# A minibinder against a Snodgrassella CHAP domain-containing protein

Target, a CHAP domain-containing protein from unclassified Snodgrassella (possibly a single domain of it): MFDDSIPDGNLNPKRNLLQFHNGSPTKPQVDDIIVLGWSKYGHVAIISKVTDNDIEIVQQNPGPTASSRATFPLIYKDGLWKIDSFRVLGYLRKR

Starting minibinder, 90 residues: GLTIDVYHYVSLLDDGRLSVQVAVEIEDEYGNYQFTLLAYYIDERDYRRDGDRFRFDLTVDVVFVDSNGNRIPITITLEIDAVPGVEYKN

A model of the two together, with the target as the first chain:
Amino acid sequence: MFDDSIPDGNLNPKRNLLQFHNGSPTKPQVDDIIVLGWSKYGHVAIISKVTDNDIEIVQQNPGPTASSRATFPLIYKDGLWKIDSFRVLGYLRKR
Amino acid sequence: GLTIDVYHYVSLLDDGRLSVQVAVEIEDEYGNYQFTLLAYYIDERDYRRDGDRFRFDLTVDVVFVDSNGNRIPITITLEIDAVPGVEYKN
Repeated sequence: MFDDSIPDGNLNPKRNLLQFHNGSPTKPQVDDIIVLGWSKYGHVAIISKVTDNDIEIVQQNPGPTASSRATFPLIYKDGLWKIDSFRVLGYLRKR
Repeated sequence: GLTIDVYHYVSLLDDGRLSVQVAVEIEDEYGNYQFTLLAYYIDERDYRRDGDRFRFDLTVDVVFVDSNGNRIPITITLEIDAVPGVEYKN
């Protein structure tokens, strides 16, 4: 899913999406795919809202519906945008 | 049976609240897997602080759906004692 060797803003060719590491100078956007590095299966979700201080995600699993939304703090420091949650690798974006 | 793994991560916000994220992984004996992220805010009046550690209780409710479509409610009570920015497994 996420290739750590790809510089921010460059194409991940396996996914055909632009890739940004968590802590990128490029701000996360609505419709970006957040990638979390969980050991067994990985996990992805869609960013549904972005402010200067947080993001909201919607998990795309078809299971129980109301639990699919979560809000994570978003930190801007030293020119870099960090989603303050566990195991966030980064985000993927349509070209 | 079910294998249930629960993790938590706490952030201290500028307004004094905590942002708490919980990840719940559930796998059954047939390999059906479910992953749920949940997020909570804890008001300053609802936690105790001891230095860099924050203490509070949190009840998490999730529903596991098995391969037959049966909905299995699961209630998890967490006694959290956490440093912000650190991942914990319960």

The site combined target strand residues, including Leu36, His43 and Ala70 to Pro73, with loops carrying Trp38, Gln59 to Pro64, and Asp84 to Arg87. The binder met it mainly with its first three strands. All structures and outcomes described here were predicted by computation, and none was measured in an experiment. Each mutation was made in the binder, starting from the best design so far.

## The target's prolines and Asp84

The first trial, p.Arg71Ser, shortened a sixth-strand arginine that only grazed target Pro64. The prediction was essentially unchanged, and the starting design stayed. Serine grazed the same proline, suggesting that this position contributed little.

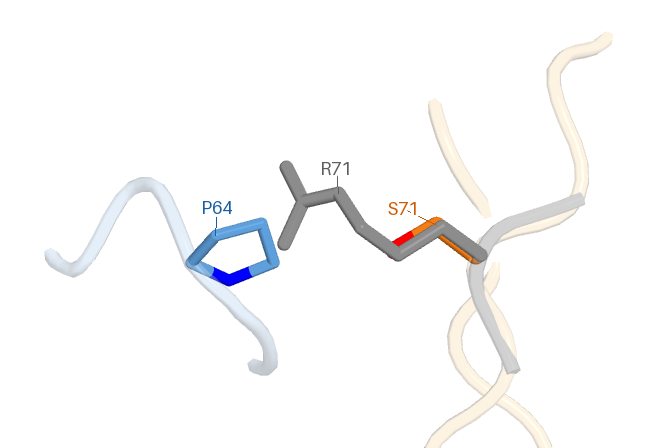
Binder p.Arg71Ser beside target Pro64, with the old side chain in gray, the new one in orange and the target in blue. The close-ups each come from a single predicted structure, whose polar contacts are dashed; the text follows the consensus of the predictions, so the two can differ.

In the first strand, p.Tyr9Phe removed the hydroxyl from a tyrosine that lay against target Asp84, Ser85 and Phe86 and hydrogen-bonded to Asp84. The mutation was computed to be unfavorable and was dropped. Phenylalanine kept the packing but lost the bond, so a wholly nonpolar ring may have been a poor neighbor for the aspartate.

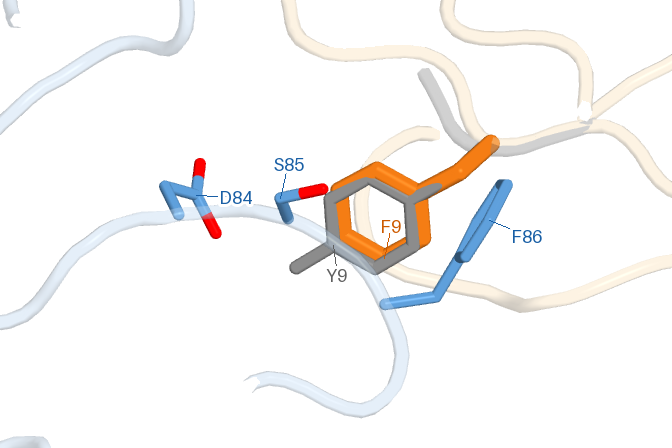
Binder p.Tyr9Phe with target Asp84, Ser85 and Phe86.

Binder Leu13 rested on target Pro73 until p.Leu13Val trimmed it. This variant came out level and was not kept. Valine hardly reached the proline; either that contact mattered little, or a new bond from binder Gln21 to the target's Asp84 backbone compensated.

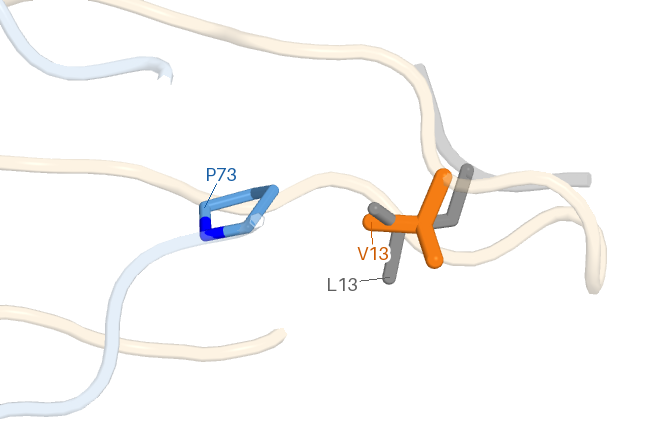
Binder p.Leu13Val next to target Pro73.

## The aromatic patch and the Asp84 loop

The p.Leu37Met trial changed a third-strand leucine that touched target Leu36 and made a backbone hydrogen bond to target Gln59. The modelled interaction got stronger, making this the best design so far. Methionine preserved the backbone bond and lay against target Phe72 and Phe86 instead of Leu36. Its longer, flexible, sulfur-containing chain probably fitted these aromatic rings better. Binder Thr36 also gained a hydrogen bond to target Asn61.

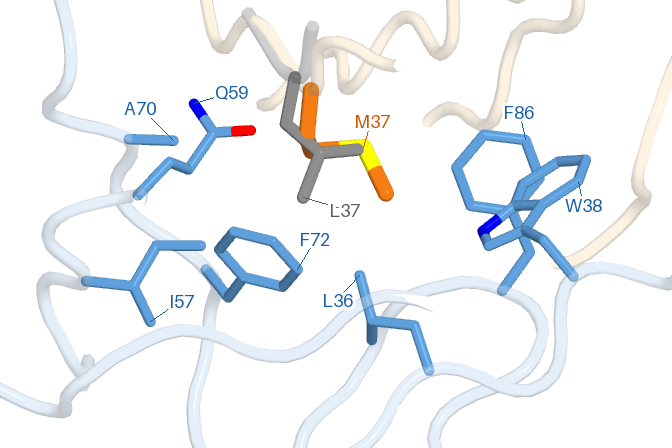
Binder p.Leu37Met among target Leu36, Gln59, Phe72 and Phe86.

With binder Met37 in place, p.Tyr7Phe altered a first-strand ring that contacted target Trp38 and Phe86. It was computed to be neutral, so tyrosine stayed. Phenylalanine met the same partners, implying that the ring did the work here and the hydroxyl was dispensable.

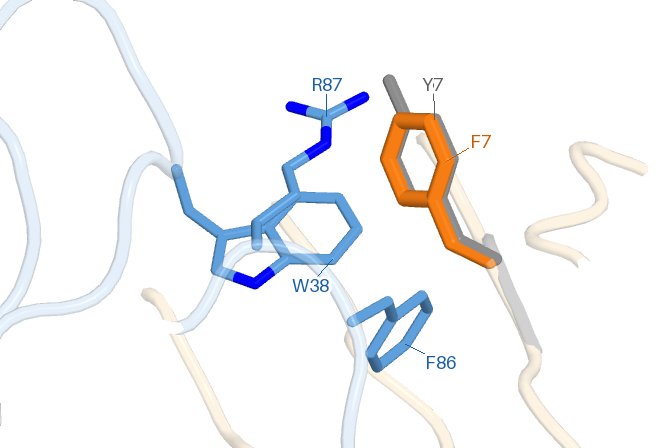
Binder p.Tyr7Phe with target Trp38, Phe86 and Arg87.

Next, p.Tyr9His replaced the tyrosine that bonded to target Asp84 and covered the loop through Phe86. The design came out about even with the best design so far and was not adopted. Histidine kept the packing without the direct bond, while binder Ser11 gained a bond to the target's Asp84 backbone. The tyrosine's bond was thus apparently replaceable, perhaps when the ring remained polar and a neighbor compensated.

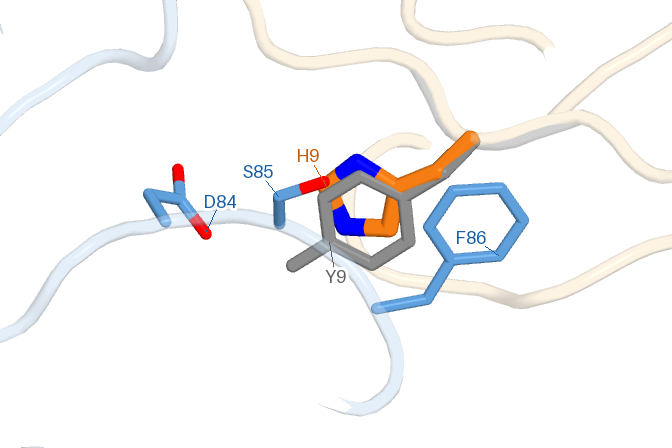
Binder p.Tyr9His against target Asp84, Ser85 and Phe86.

Binder Ser11, whose hydroxyl hydrogen-bonded to target Asp84, was the subject of p.Ser11Glu. The variant came out far behind in the prediction and was discarded. It could not be placed reliably on the target, leaving no new contacts to interpret. A longer, negatively charged side chain would plausibly have crowded and repelled the aspartate.

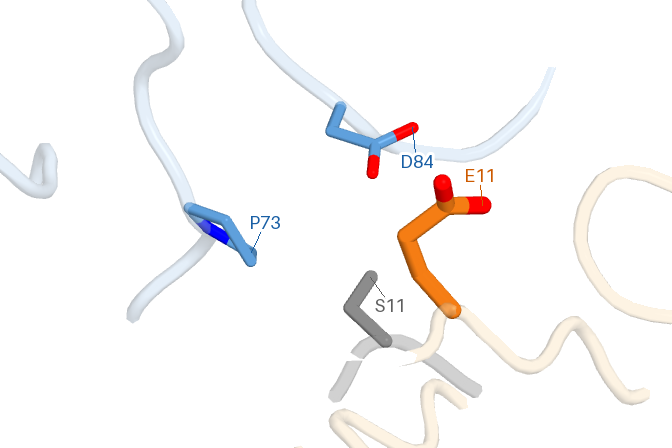
Binder p.Ser11Glu near target Pro73 and Asp84.

## The target's Ala70 strand and its surroundings

With p.Ala39Gly, the third strand lost a methyl group that sat against target Ala70 and Thr71. The modelled interaction got weaker, and alanine was retained. Glycine only brushed Ala70, and binder Gln21 lost its bond to target Ser85. Reduced packing was a likely cause, possibly along with glycine's tendency to loosen a strand.

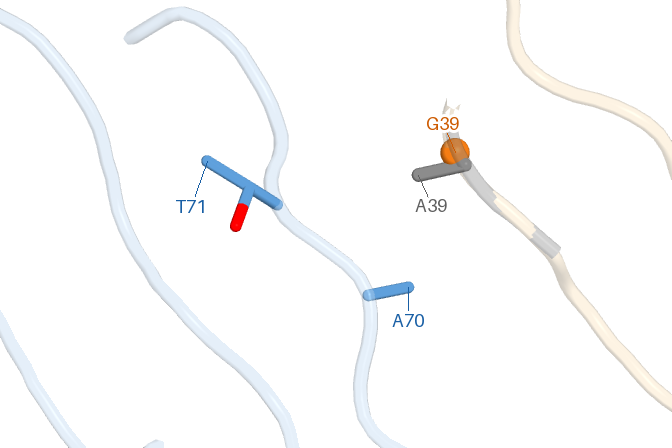
Binder p.Ala39Gly opposite target Ala70 and Thr71.

In a binder loop, p.Glu87Pro replaced a glutamate that leaned on target Phe86 and Arg87 and formed a salt bridge with the latter. The prediction put this design behind, and it was set aside. Proline made only marginal contact with Phe86. Losing the charge pair probably mattered, although proline could also have constrained the loop.

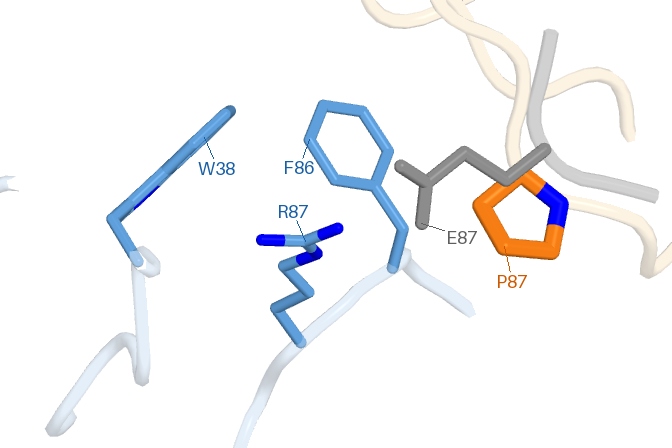
Binder p.Glu87Pro with target Trp38, Phe86 and Arg87.

The second-strand mutation p.Gln21Lys exchanged a glutamine that hydrogen-bonded to target Ser85. It was computed to be unfavorable and went no further. Lysine stretched along target Phe72, Ser85 and Phe86 but formed no hydrogen bond. The added packing apparently did not make up for leaving a polar tip without a partner.

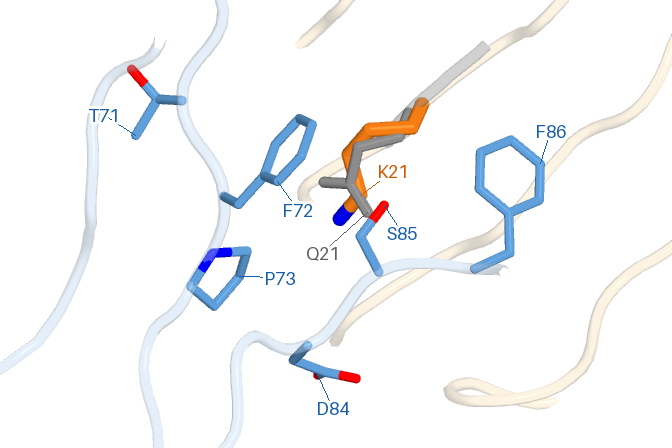
Binder p.Gln21Lys among target Phe72, Asp84, Ser85 and Phe86.

Then p.Met37Glu put an acid where methionine contacted target Phe72 and Phe86 and bonded through its backbone to target Gln59. The modelled interaction got much weaker, so methionine stayed. The binder shifted on the target, with glutamate meeting target Trp38 and bonding to His43, while the Gln59 bond and the link from binder Ser11 to target Asp84 disappeared. The aromatic patch probably could not offset the cost of stripping water from a carboxylate.

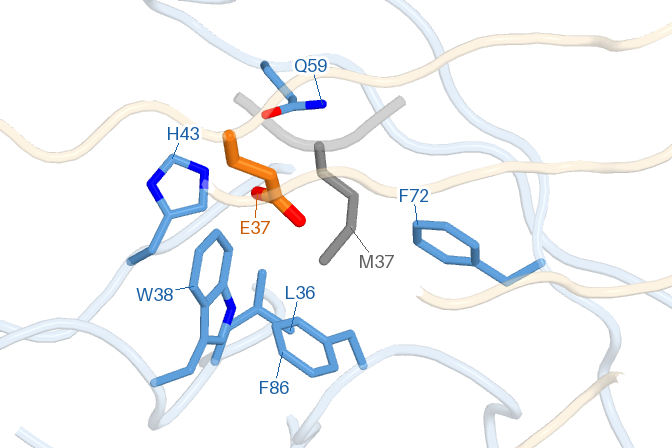
Binder p.Met37Glu with target Trp38, His43, Gln59, Phe72 and Phe86.

The p.Ala39Ser trial added a hydroxyl to the alanine facing target Ala70 and Thr71. It came out ahead in the prediction and became the best design so far. Serine retained the packing and hydrogen-bonded to the target's Thr71 backbone, and binder Gln21 switched its bond from target Ser85 to that same backbone. A small polar side chain seemed able to satisfy the target strand without crowding it.

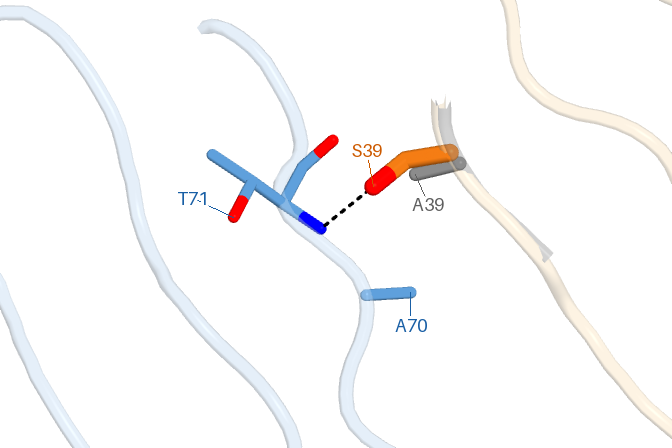
Binder p.Ala39Ser opposite target Ala70 and Thr71.

## Around target Trp38, Phe72 and Phe86

On the design carrying binder Ser39, p.Met37Glu again replaced the methionine lying against target Phe72 and Phe86. It was computed to be strongly unfavorable and was rejected. This time glutamate held the backbone bond to target Gln59 and touched Phe72, but lost Phe86. Since the backbone bond survived, the likely problem was the charged side chain in nonpolar surroundings.

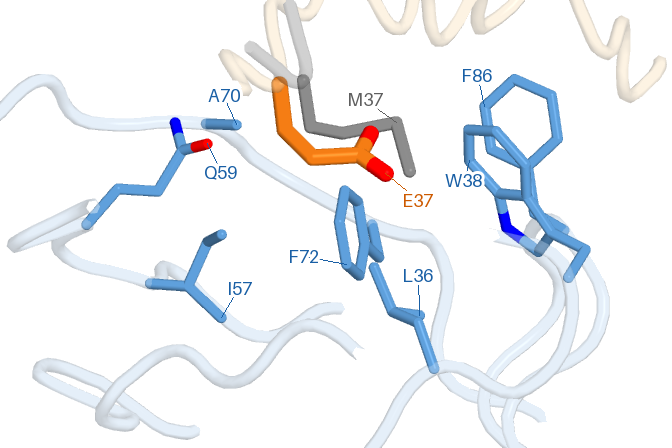
Binder p.Met37Glu among target Trp38, Gln59, Phe72 and Phe86.

The mutation p.Tyr7Trp enlarged the ring resting on target Trp38 and Phe86. The modelled interaction stayed about as strong, and tyrosine remained. Tryptophan reached the same residues and no new ones, so its extra surface appeared to offer no advantage.

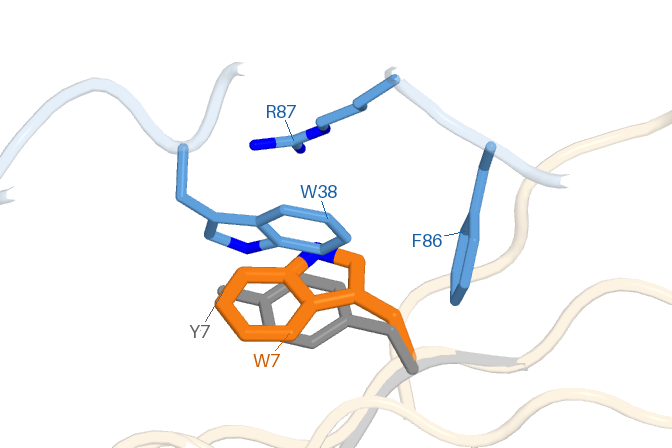
Binder p.Tyr7Trp beside target Trp38, Phe86 and Arg87.

By now binder Gln21 bonded to the target's Thr71 backbone and touched target Phe72 and Ser85; p.Gln21Arg made it longer and positively charged. This was computed to be favorable and was carried forward. Arginine lay along target Phe72, Pro73 and Phe86 and hydrogen-bonded to Ser85 and the Asp84 backbone, which also gained a bond from binder Ser11. Given the result with lysine, charge alone was an unlikely explanation. The flat guanidinium group probably helped by combining packing with hydrogen bonding.

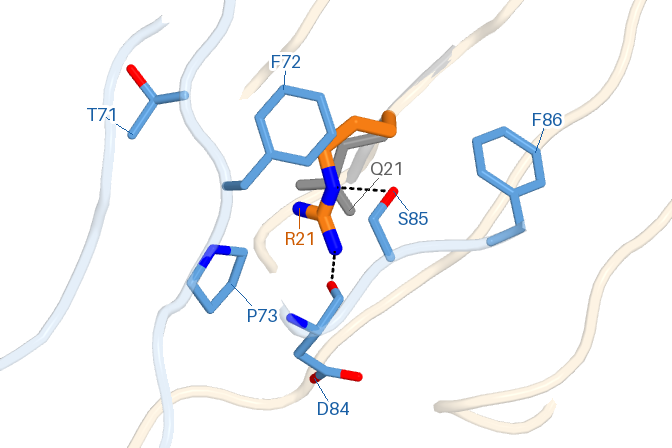
Binder p.Gln21Arg with target Thr71 to Pro73 and Asp84 to Phe86.

With binder Arg21 present, p.Tyr7Phe once more removed the hydroxyl from the ring on target Trp38 and Phe86. The variant came out neither ahead nor behind in the prediction and was not kept. Its contacts were unchanged, consistent with a position that accepted any of the aromatic rings tried.

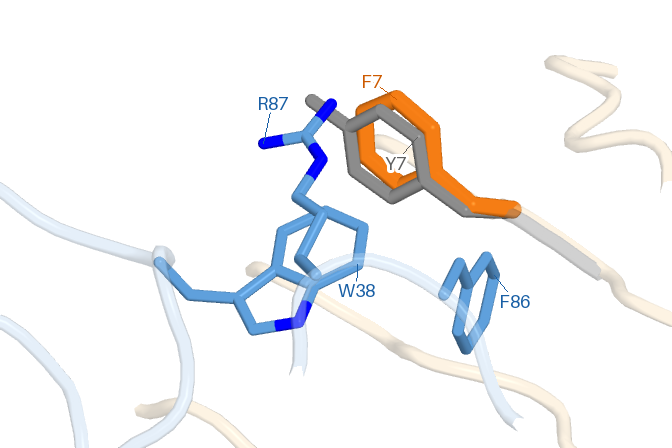
Binder p.Tyr7Phe near target Trp38, Phe86 and Arg87.

In the third strand, p.Phe35Glu replaced a ring nestled against target Leu36, Trp38 and His43. The modelled interaction got weaker, and phenylalanine was retained. Glutamate still touched Trp38 and His43 and hydrogen-bonded to target Ser39 and His43, but lost Leu36. Elsewhere, binder Glu27 gained a salt bridge to target Lys40, while binder Arg21 lost its bond to target Ser85. The new polar contacts apparently could not replace the ring's hydrophobic packing.

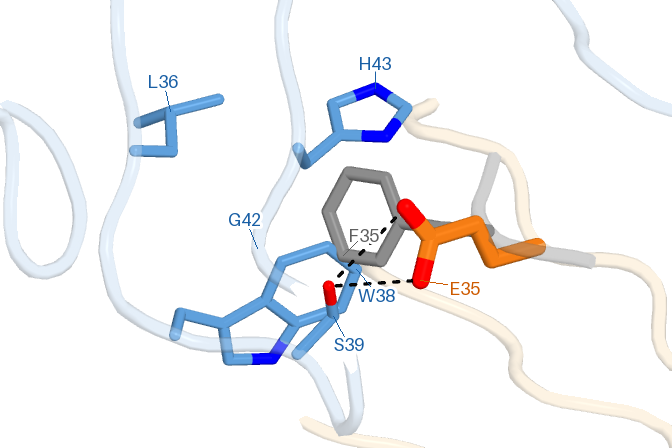
Binder p.Phe35Glu among target Leu36, Trp38, Ser39 and His43.

## The interface as a whole

The best design overall was p.Gln21Arg/p.Leu37Met/p.Ala39Ser. It came out far ahead of the start in the prediction, with a confidently modelled interface.

Final sequence: GLTIDVYHYVSLLDDGRLSVRVAVEIEDEYGNYQFTMLSYYIDERDYRRDGDRFRFDLTVDVVFVDSNGNRIPITITLEIDAVPGVEYKN

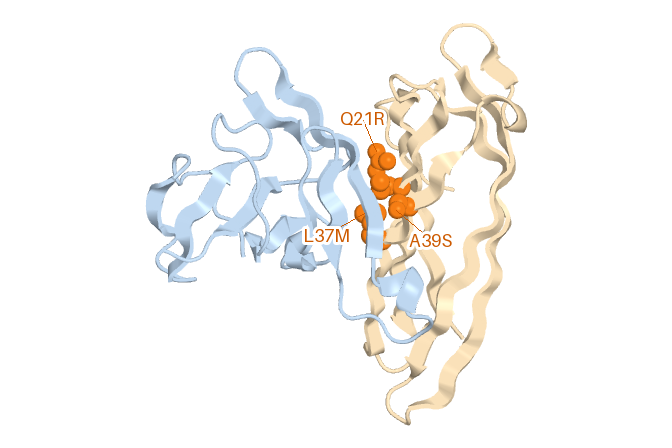
The final complex, with the target in pale blue, the binder in pale orange and the side chains that differ from the start as orange spheres.

The predictions favored a binder that covered the target's aromatic residues with nonpolar side chains. That meant methionine at binder position 37 against target Trp38, Phe72 and Phe86, phenylalanine at binder position 35 against target Leu36, Trp38 and His43, and an aromatic ring at binder position 7.

Around that center, they favored well-matched polar groups. Binder Ser39 bonded to the target's Thr71 backbone, binder Arg21 and Ser11 held the target's Asp84 loop, and binder Glu87 paired with target Arg87. Binder position 9 did best with a polar ring, either tyrosine or histidine, while binder positions 13 and 71 tolerated the smaller residues tried.

The changes to avoid, according to the predictions, were above all glutamate at binder positions 11 and 37. Smaller but clear penalties came with glutamate at binder position 35, phenylalanine at 9, lysine at 21, glycine at 39 and proline at 87.